# Reshaping a nanobody against a DUF1508 protein

The target was a DUF1508 domain-containing protein from Clostridiaceae, or possibly one domain of it.

Target sequence: MAFFQVKLNPSGRFYFVFCHQEDFSMVSRSYADRAQLEESIVQLRKFSDLYEIIDRHPPAFYPCFLIHKECSGQVFFQAYGLKGDLIMTSMPFHTLAECQKAIAALKQRAKDSKVQDLT

The site spanned beta strands and neighboring loops, mixing aromatic, aliphatic and polar side chains. The binder was a nanobody, numbered here sequentially along its chain.

Starting nanobody: DVQLQESGGGSVQAGGSLTLSCTASGLENSVTVMGWYRQAPGKERELIATIRFNGRAKYKDSVQGRFIITRDNTGDNTKSTVTLQMNRLKPEDTAVYYCNTFNAGRAEFTWGQGTRVTVSS

A model of the two together, with the target as the first chain:
């Protein structure tokens, strides 16, 4: 099961998380404006399956999933939207393969994921 | 901002036990991973255990079965305390141990100051 949840942080700003198979492994940047948050969810739902996966910094292309590799071997990604704006950051995974599976899950499931409003 | 406060550590004979503690405050969401790293003299810092907000833990093979990581969160999700129970300690476990947390909302690691553990033969 995959879905988005929209929440308020302690500062009163909006954010969303993506859940796949009971794993909340990705969080958006914060937004002052709910409309901007909703645009970002729409971008993920409509276009994220077409985003390129890039592991060089800075990325030569937007939109993309940008992979970050730590010296410890941990790997996380960020999703950047059509205008080069940050949308989401993942938690660090132990391996590149786990990180790639998380990206694939978002690409495969975002289109049909429901949005739960918990604000 | 996220702040970490570590405690525990010290010297122990081989076969002994120690408990390390780390409290994170200023957390903003449930997409947080806390962990323990260690750095032995002349070695690179290595990840030894992680724990998600929901209590799901993973361990490096060298400590699996000897170390136990647990996490206790406040009800408002702004604070967590992570405990590393270290059992059957070996001289090879001698290192400075660092707590850290990754805040996915800021894409940042926050590191503790480090806690020395010495295991004598």
């Amino acid at each position: 099961m995959a879905f988005f949840q929209v929440k308020l942080n302690p500062s009163g700003r909006f954010y969303f998380v993506f859940c796949h198979q009971e794993d909340f492994s990705m969080v958006s940047r914060s937004y002052a404006d709910r409309a901007q948050l909703e645009e970002s969810i729409v971008q993920l739902r409509k276009f994220s399956d077409l985003y390129e996966i890039i592991d060089r910094h800075p990325p030569a292309f937007y939109p993309c999933f940008l992979i970050h590799k730590e010296c410890s071997g941990q790997v996380f990604f960020q999703a950047y939207g059509l205008k080069g704006d940050l949308i989401m950051t993942s938690m660090p995974f132990h391996t590149l393969a786990e990180c790639q599976k998380a990206i694939a899950a978002l690409k495969q499931r975002a289109k049909d994921s429901k949005v739960q409003d918990l604000t | 901002d996220v702040q970490l406060q570590e405690s525990g550590g010290g010297s122990v004979q081989a076969g002994g036990s120690l408990t390390l503690s780390c409290t994170a405050s200023g957390l903003e969401n449930s997409v947080t991973v806390m962990g323990w790293y260690r750095q032995a003299p002349g070695k690179e810092r290595e990840l030894i255990a992680t724990i998600r907000f929901n209590g799901r833990a993973k361990y490096k093979d060298s400590v699996q079965g000897r170390f136990i990581i647990t996490r206790d969160n406040t009800g408002d999700n702004t604070k967590s305390t992570v405990t590393l129970q270290m059992n059957r300690l070996k001289p090879e476990d001698t290192a400075v141990y660092y707590c850290n947390t990754f805040n996915a909302g800021r894409a940042e690691f926050t590191w503790g100051q480090g806690t020395r553990v010495t295991v004598s033969s």

Every structure and change in binding described here was computed, not measured. Each mutant was built on, and compared with, the best design so far: the incumbent. All substitutions were in the nanobody.

## E28->V, A104->G and A107->P

When E28->V, A104->G and A107->P were introduced into the starting design, predicted binding declined. In CDR1, E28 had grazed the target's N9, P10 and Y15. In CDR3, A104 had sat lightly near target V27 and T89, and A107 against target F76. The mutant had no reliable pose, leaving the cause unknown.

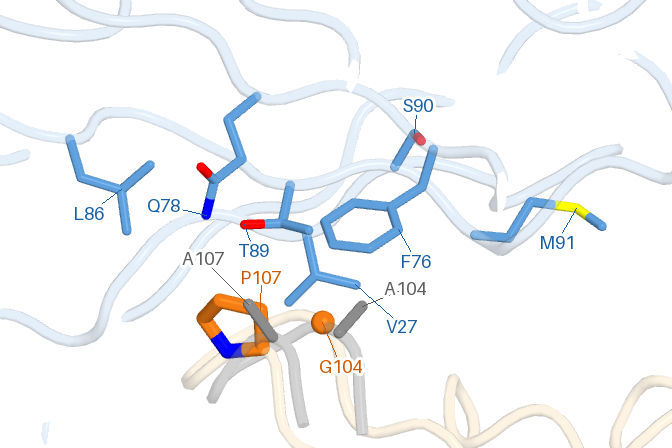
A107->P and A104->G near target V27, F76, T89 and M91, with old side chains gray, new ones orange and target residues blue. Dashes in these pictures mark polar contacts in a single prediction; some don't hold up in repeat predictions, and the text doesn't count them.

## A104->Q

A104->Q was predicted to be favorable. Where alanine had only brushed the surface, glutamine hydrogen-bonded to the target backbone at S25 and T89 and lay against V27, S90 and M91. Its length and amide tip probably let it reach backbone groups that a methyl could not use. The pose shifted, and this mutant became the incumbent.

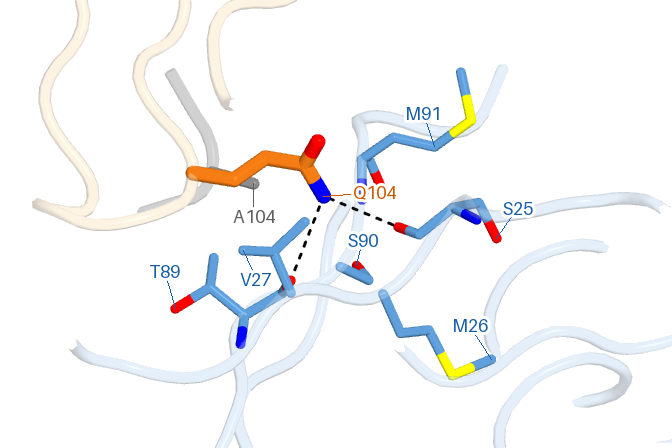
A104->Q beside target S25, V27, T89, S90 and M91.

## V31->Y, F53->Y and K58->Y

Next came V31->Y, F53->Y and K58->Y, which together enhanced predicted binding. In CDR1, valine had touched target Y15 and V27; Y31 kept V27, added F24 and hydrogen-bonded to K7.

In CDR2, F53 had lacked a steady partner, whereas Y53 rested on target F24 and hydrogen-bonded to the backbone of E22 and F24. Y58 settled against target H94, which lysine had only skimmed. Tyrosine's ring and hydroxyl plausibly suited this mixed surface, though no substitution could be credited alone. The pose moved, and all three were kept.

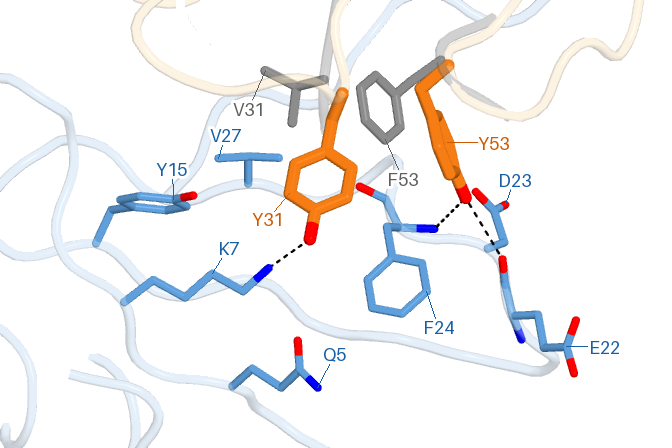
V31->Y and F53->Y near target K7, Y15, E22, F24 and V27, with the old binder laid onto the new pose.

## A57->T

For the A57->T mutant, predicted affinity stayed level. Neither side chain made lasting target contact from this CDR2 position, so the incumbent kept alanine.

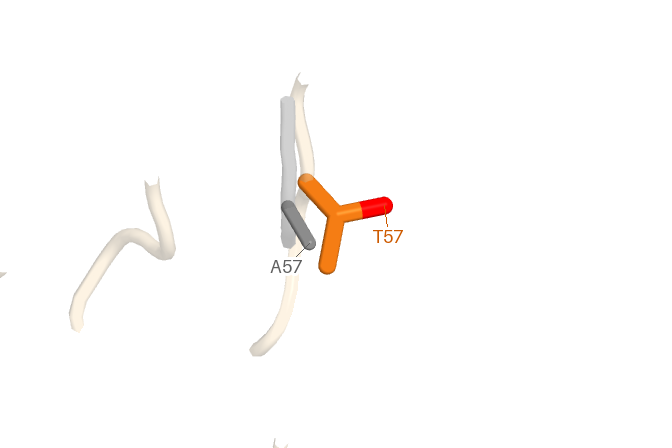
A57->T, with no target residue close enough to be drawn.

## R52->N, Y53->H, F102->W and A107->N

With R52->N, Y53->H, F102->W and A107->N, predicted binding declined sharply. In CDR2, R52 lost its hydrogen bonds to target S25 and the P92 backbone, and H53 gave up tyrosine's hold on target E22 and F24. In CDR3, F102 had nestled among target F76, T89, M91 and P92; tryptophan retained only T89. N107 left target F76 as the pose shifted. Any of these losses could have contributed.

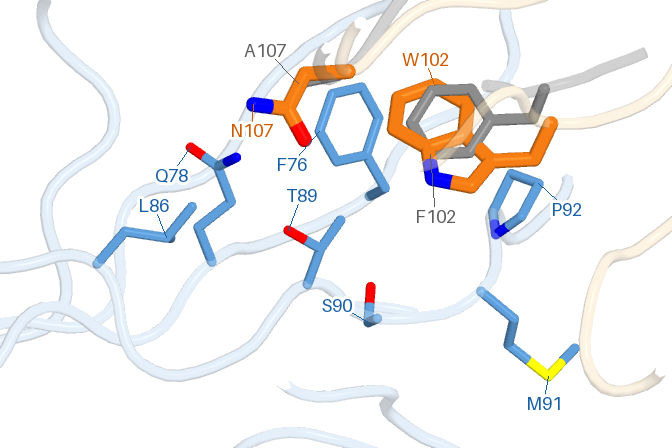
F102->W and A107->N near target F76, L86, T89, M91 and P92.

## Y31->V, Y58->W and A107->D

The combination of Y31->V, Y58->W and A107->D was computed to be strongly unfavorable. No dependable pose emerged. Valine removed the hydroxyl that had reached target K7, tryptophan added bulk where Y58 had met target H94, and aspartate replaced a methyl beside target F76 with a charge. Their effects could not be separated.

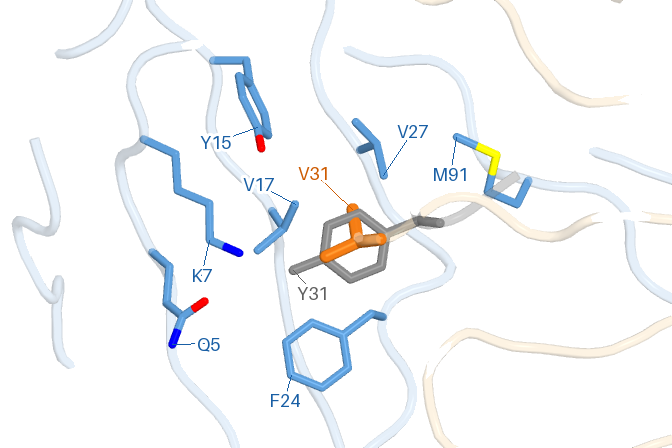
Y31->V near target K7, Y15, F24 and V27.

## F102->Y

The prediction for F102->Y was greatly reduced binding. Tyrosine touched and hydrogen-bonded to target T89, but lost F76, M91 and P92, and the pose shifted. The extra hydroxyl apparently fitted this largely nonpolar patch poorly, and its hydrogen bond did not compensate.

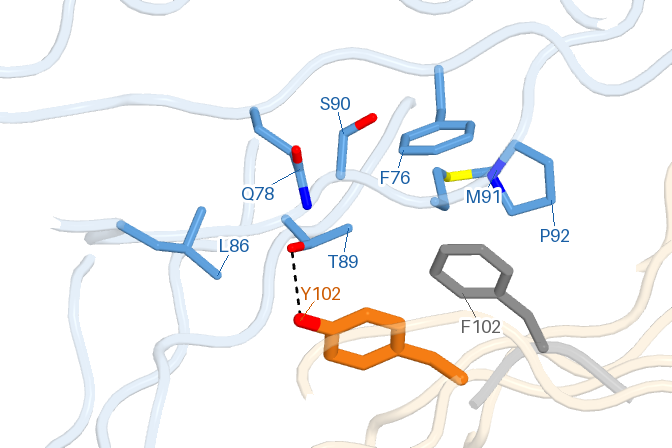
F102->Y among target F76, T89, M91 and P92.

## Y31->F and Y58->K

For the mutant carrying Y31->F and Y58->K, modelled affinity was about level. F31 lost the hydrogen bond to target K7 but kept F24 and V27 and added V17 and M91. K58 lay against target H94, as tyrosine had. Extra nonpolar contact may have offset the missing bond. The incumbent stayed.

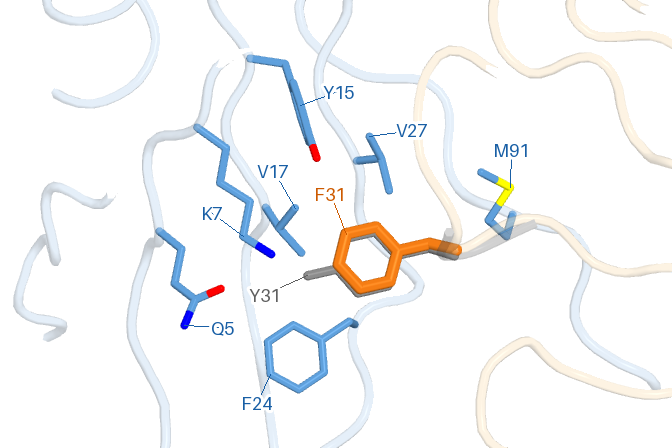
Y31->F near target K7, V17, F24, V27 and M91.

## L27->I, V33->R and F102->Y

Introducing L27->I, V33->R and F102->Y caused a steep decline in predicted binding. The pose was unresolved. In CDR1, L27 had only grazed target P10, while V33 had rested on target P92, an awkward neighbor for a long, charged arginine. F102->Y had already fared badly alone, so the other two could not be judged.

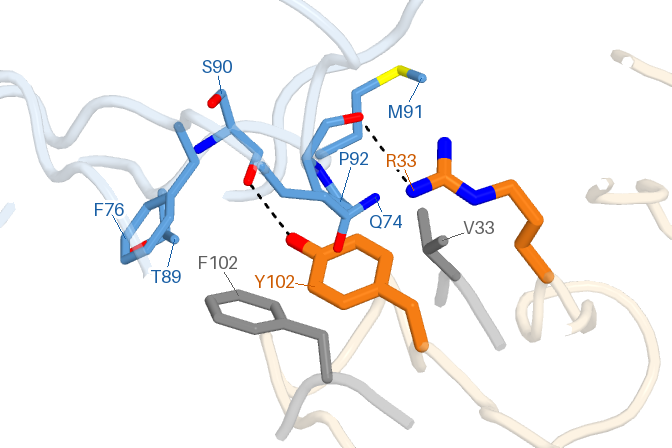
F102->Y and V33->R near target F76, T89, M91 and P92.

## F109->Q

F109->Q came out unfavorable in the prediction. This CDR3 ring had leaned on target E70 and P92. Glutamine merely brushed E70, and the nanobody's F102 lost contact with target M91. A flexible amide probably could not replace the ring's broad surface against proline.

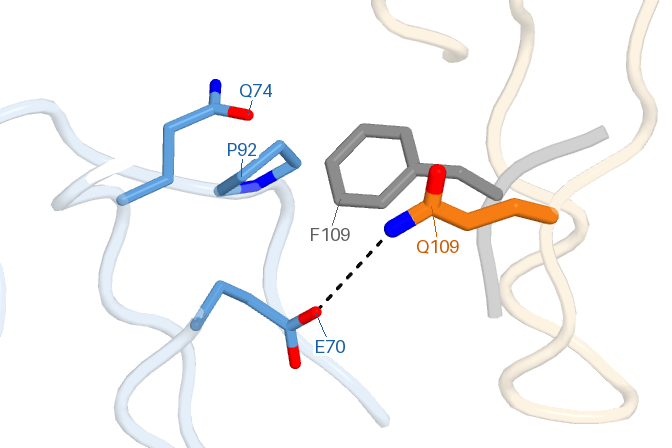
F109->Q beside target E70, Q74 and P92.

## Y58->T, Q104->S and A107->L

Y58->T, Q104->S and A107->L together reduced predicted binding substantially. In a shifted pose, T58 hydrogen-bonded to target H94, and L107 traded target F76 for R29 and L86. Glutamine 104 had been bonding to the target backbone at V27, S28 and T89, whereas serine hardly reached S28. That shortening was a plausible contributor.

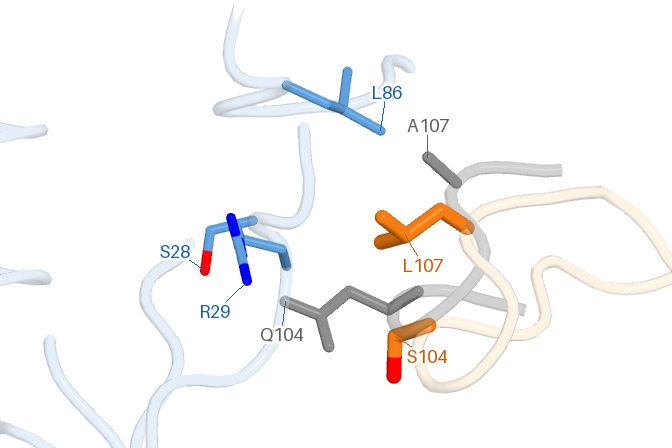
Q104->S and A107->L near target S28, R29 and L86, with the old binder laid onto the new pose.

## Y53->W, Y58->T, Q104->L and F109->D

For Y53->W, Y58->T, Q104->L and F109->D, expected affinity fell steeply. No trustworthy pose was found. The mutant lacked the Y53 hydroxyl and Q104 amide, both suited to bonding with the target backbone, and the rings that had met target H94 and P92. Aspartate might also have repelled target E70.

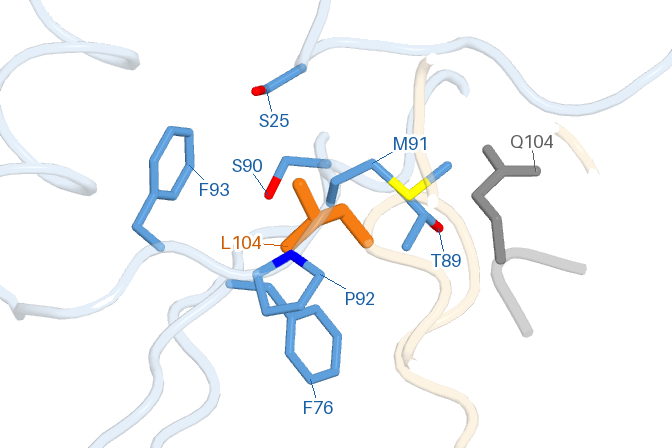
Q104->L near target S25, T89, S90 and M91, with the mutant laid onto the earlier design's pose.

## N29->A and F109->M

When N29->A and F109->M were introduced, modelled binding dropped a long way. Alanine shortened the CDR1 side chain that had touched target Y15, and methionine replaced the flat ring on target E70 and P92. Without a credible pose, the contacts could not explain the size of the drop.

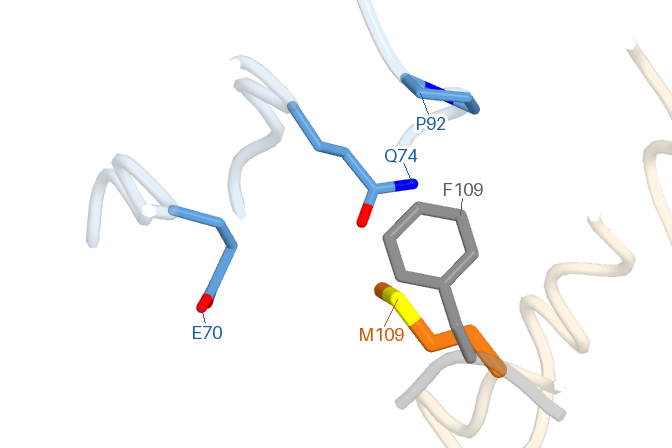
F109->M near target E70, Q74 and P92.

## S30->G, T32->A, R56->K and A107->G

The set S30->G, T32->A, R56->K and A107->G was favorable for predicted binding. Nanobody positions 30 and 56 had no steady target contact before or after. A32 lost threonine's contact with target M91, and G107 only skimmed target F76, Q78 and T89. The contacts did not explain the gain, though smaller residues may have let the loops settle. All four were carried forward.

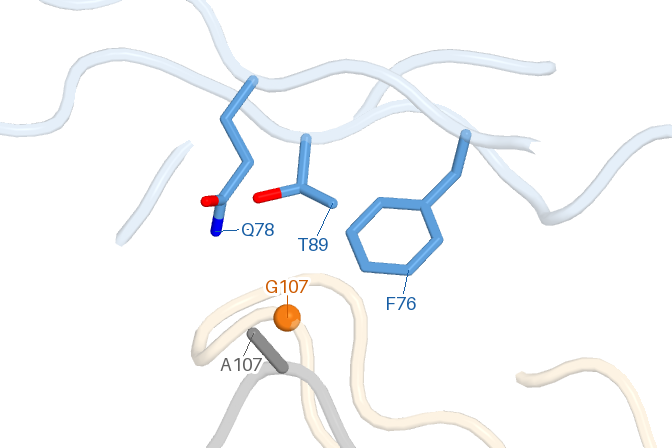
A107->G near target F76, Q78 and T89.

## N103->E and E108->R

The call for N103->E and E108->R was enhanced predicted binding. Neither CDR3 position held steady target contact in either form. Elsewhere, nanobody E28 gained a hydrogen bond to target S30, while T50 lost one to target H94. Q104 gained packing on target T89 but lost S90 and its bond to the S25 backbone. The benefit was presumably indirect, and this mutant became the incumbent.

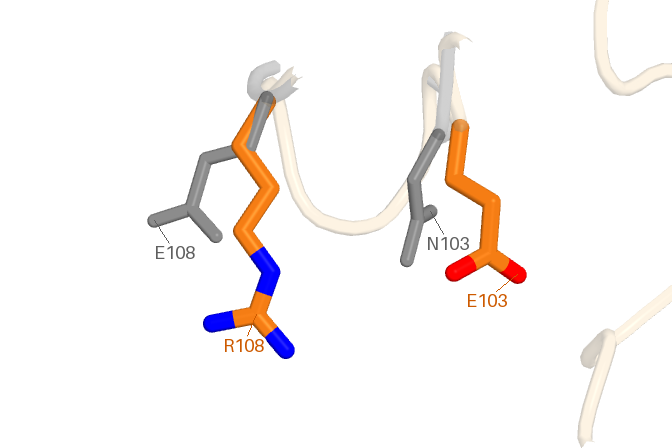
N103->E and E108->R, with no target residue close enough to be drawn.

## Y31->F and Y58->M

For the Y31->F and Y58->M mutant, computed affinity fell. F31 kept tyrosine's packing on target Y15, V17, F24 and V27, but touched K7 without a hydrogen bond. M58 still met target H94. Unlike the earlier F31 mutant, this one gained no new nonpolar partners to offset the lost bond, although methionine could also have been responsible.

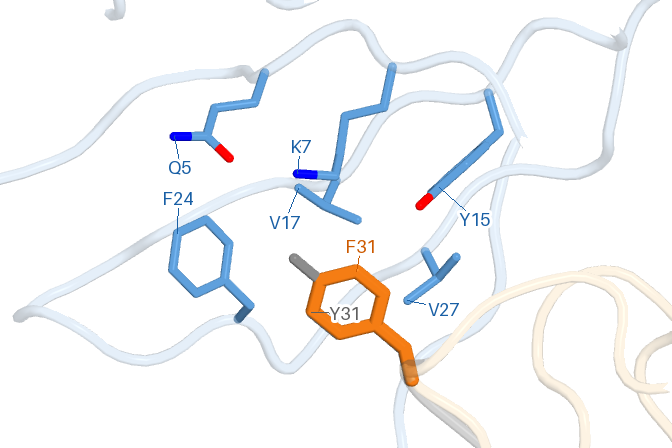
Y31->F among target K7, Y15, V17, F24 and V27.

## F102->V

With F102->V, predicted binding declined severely. Valine kept target P92 but no longer reached F76 or T89. Nanobody F109 picked up target F76 without rescuing the result. Taken with tyrosine and tryptophan, this suggested that the patch needed phenylalanine's size and shape as well as its nonpolar character.

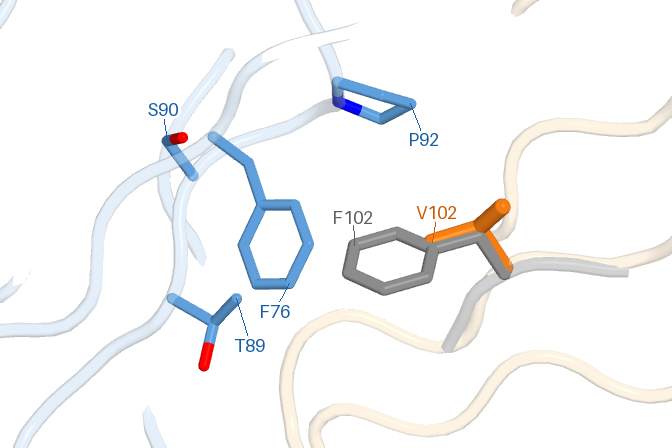
F102->V near target F76, T89 and P92.

## Y31->V, Y53->D and Y58->N

Y31->V, Y53->D and Y58->N were predicted to be highly unfavorable together. V31 retained target Y15 and V27 but lost K7, V17 and F24. Y53 had bonded to target D23 and the F24 backbone; aspartate had no steady partner, perhaps repelled by the acidic E22 and D23. N58 scarcely touched target H94, and the pose shifted.

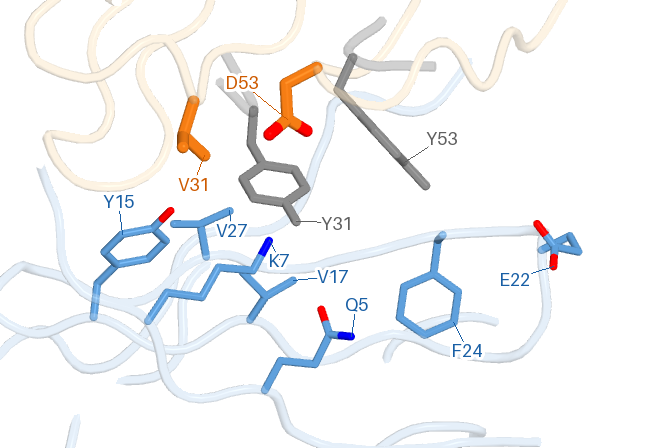
Y31->V and Y53->D near target K7, Y15, V17, E22, F24 and V27.

## N29->F

N29->F greatly reduced predicted binding. Phenylalanine kept target Y15 and added V27, but nanobody Y31 lost Y15. Hydrogen bonds from nanobody E28 to target S30 and from Y53 to target D23 also disappeared. Despite some new contacts elsewhere, the ring seemed to disturb its neighbors.

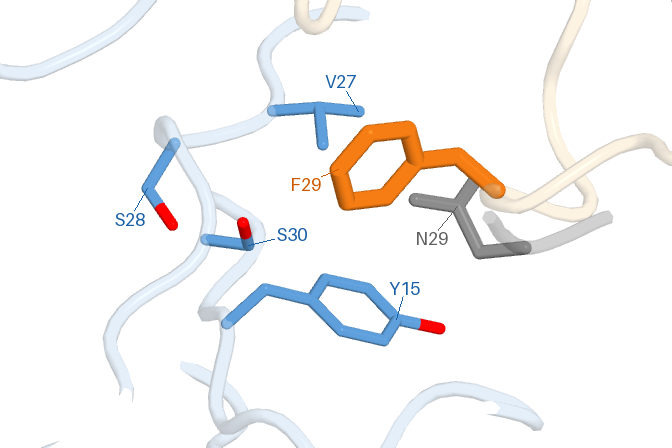
N29->F near target Y15, V27, S28 and S30.

## What this target wants

The best design was the N103->E and E108->R mutant, which also carried S30->G, V31->Y, T32->A, F53->Y, R56->K, K58->Y, A104->Q and A107->G. Its interface was modelled with confidence, and its predicted binding was far better than the starting design's.

Final nanobody: DVQLQESGGGSVQAGGSLTLSCTASGLENGYAVMGWYRQAPGKERELIATIRYNGKAYYKDSVQGRFIITRDNTGDNTKSTVTLQMNRLKPEDTAVYYCNTFEQGRGRFTWGQGTRVTVSS

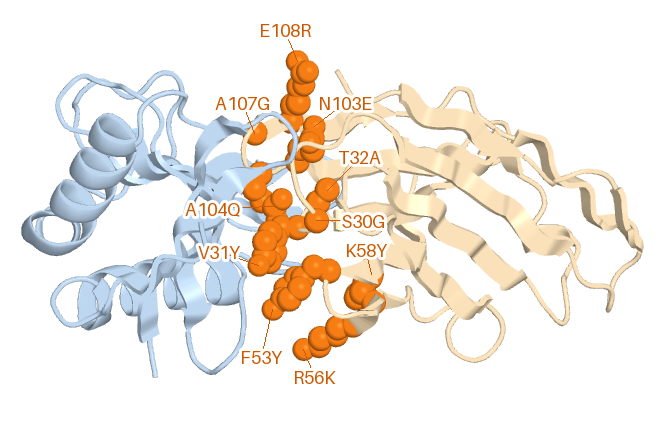
The final complex, with the target pale blue, the nanobody pale orange and side chains that differ from the start as orange spheres.

In CDR3, the predictions favor phenylalanine at 102 against target F76, T89 and P92, a ring at 109 against target E70 and P92, and glutamine at 104 reaching target V27 and T89. Each has support from a single substitution.

With less certainty, they favor an aromatic at 31 over target Y15, V17, F24 and V27, ideally tyrosine to bond with K7, and tyrosine at 53 beside target D23 and F24. Nanobody R52 supplies a salt bridge to target D23, and framework Y37 a hydrogen bond to target Q74. Position 58, facing target H94, appears less exacting, while 107 did best with alanine or glycine, though it was never changed alone.

The predictions argue against resizing F102 or giving it a hydroxyl, replacing F109 with a polar side chain, shortening Q104, or putting a bulky ring at nanobody position 29.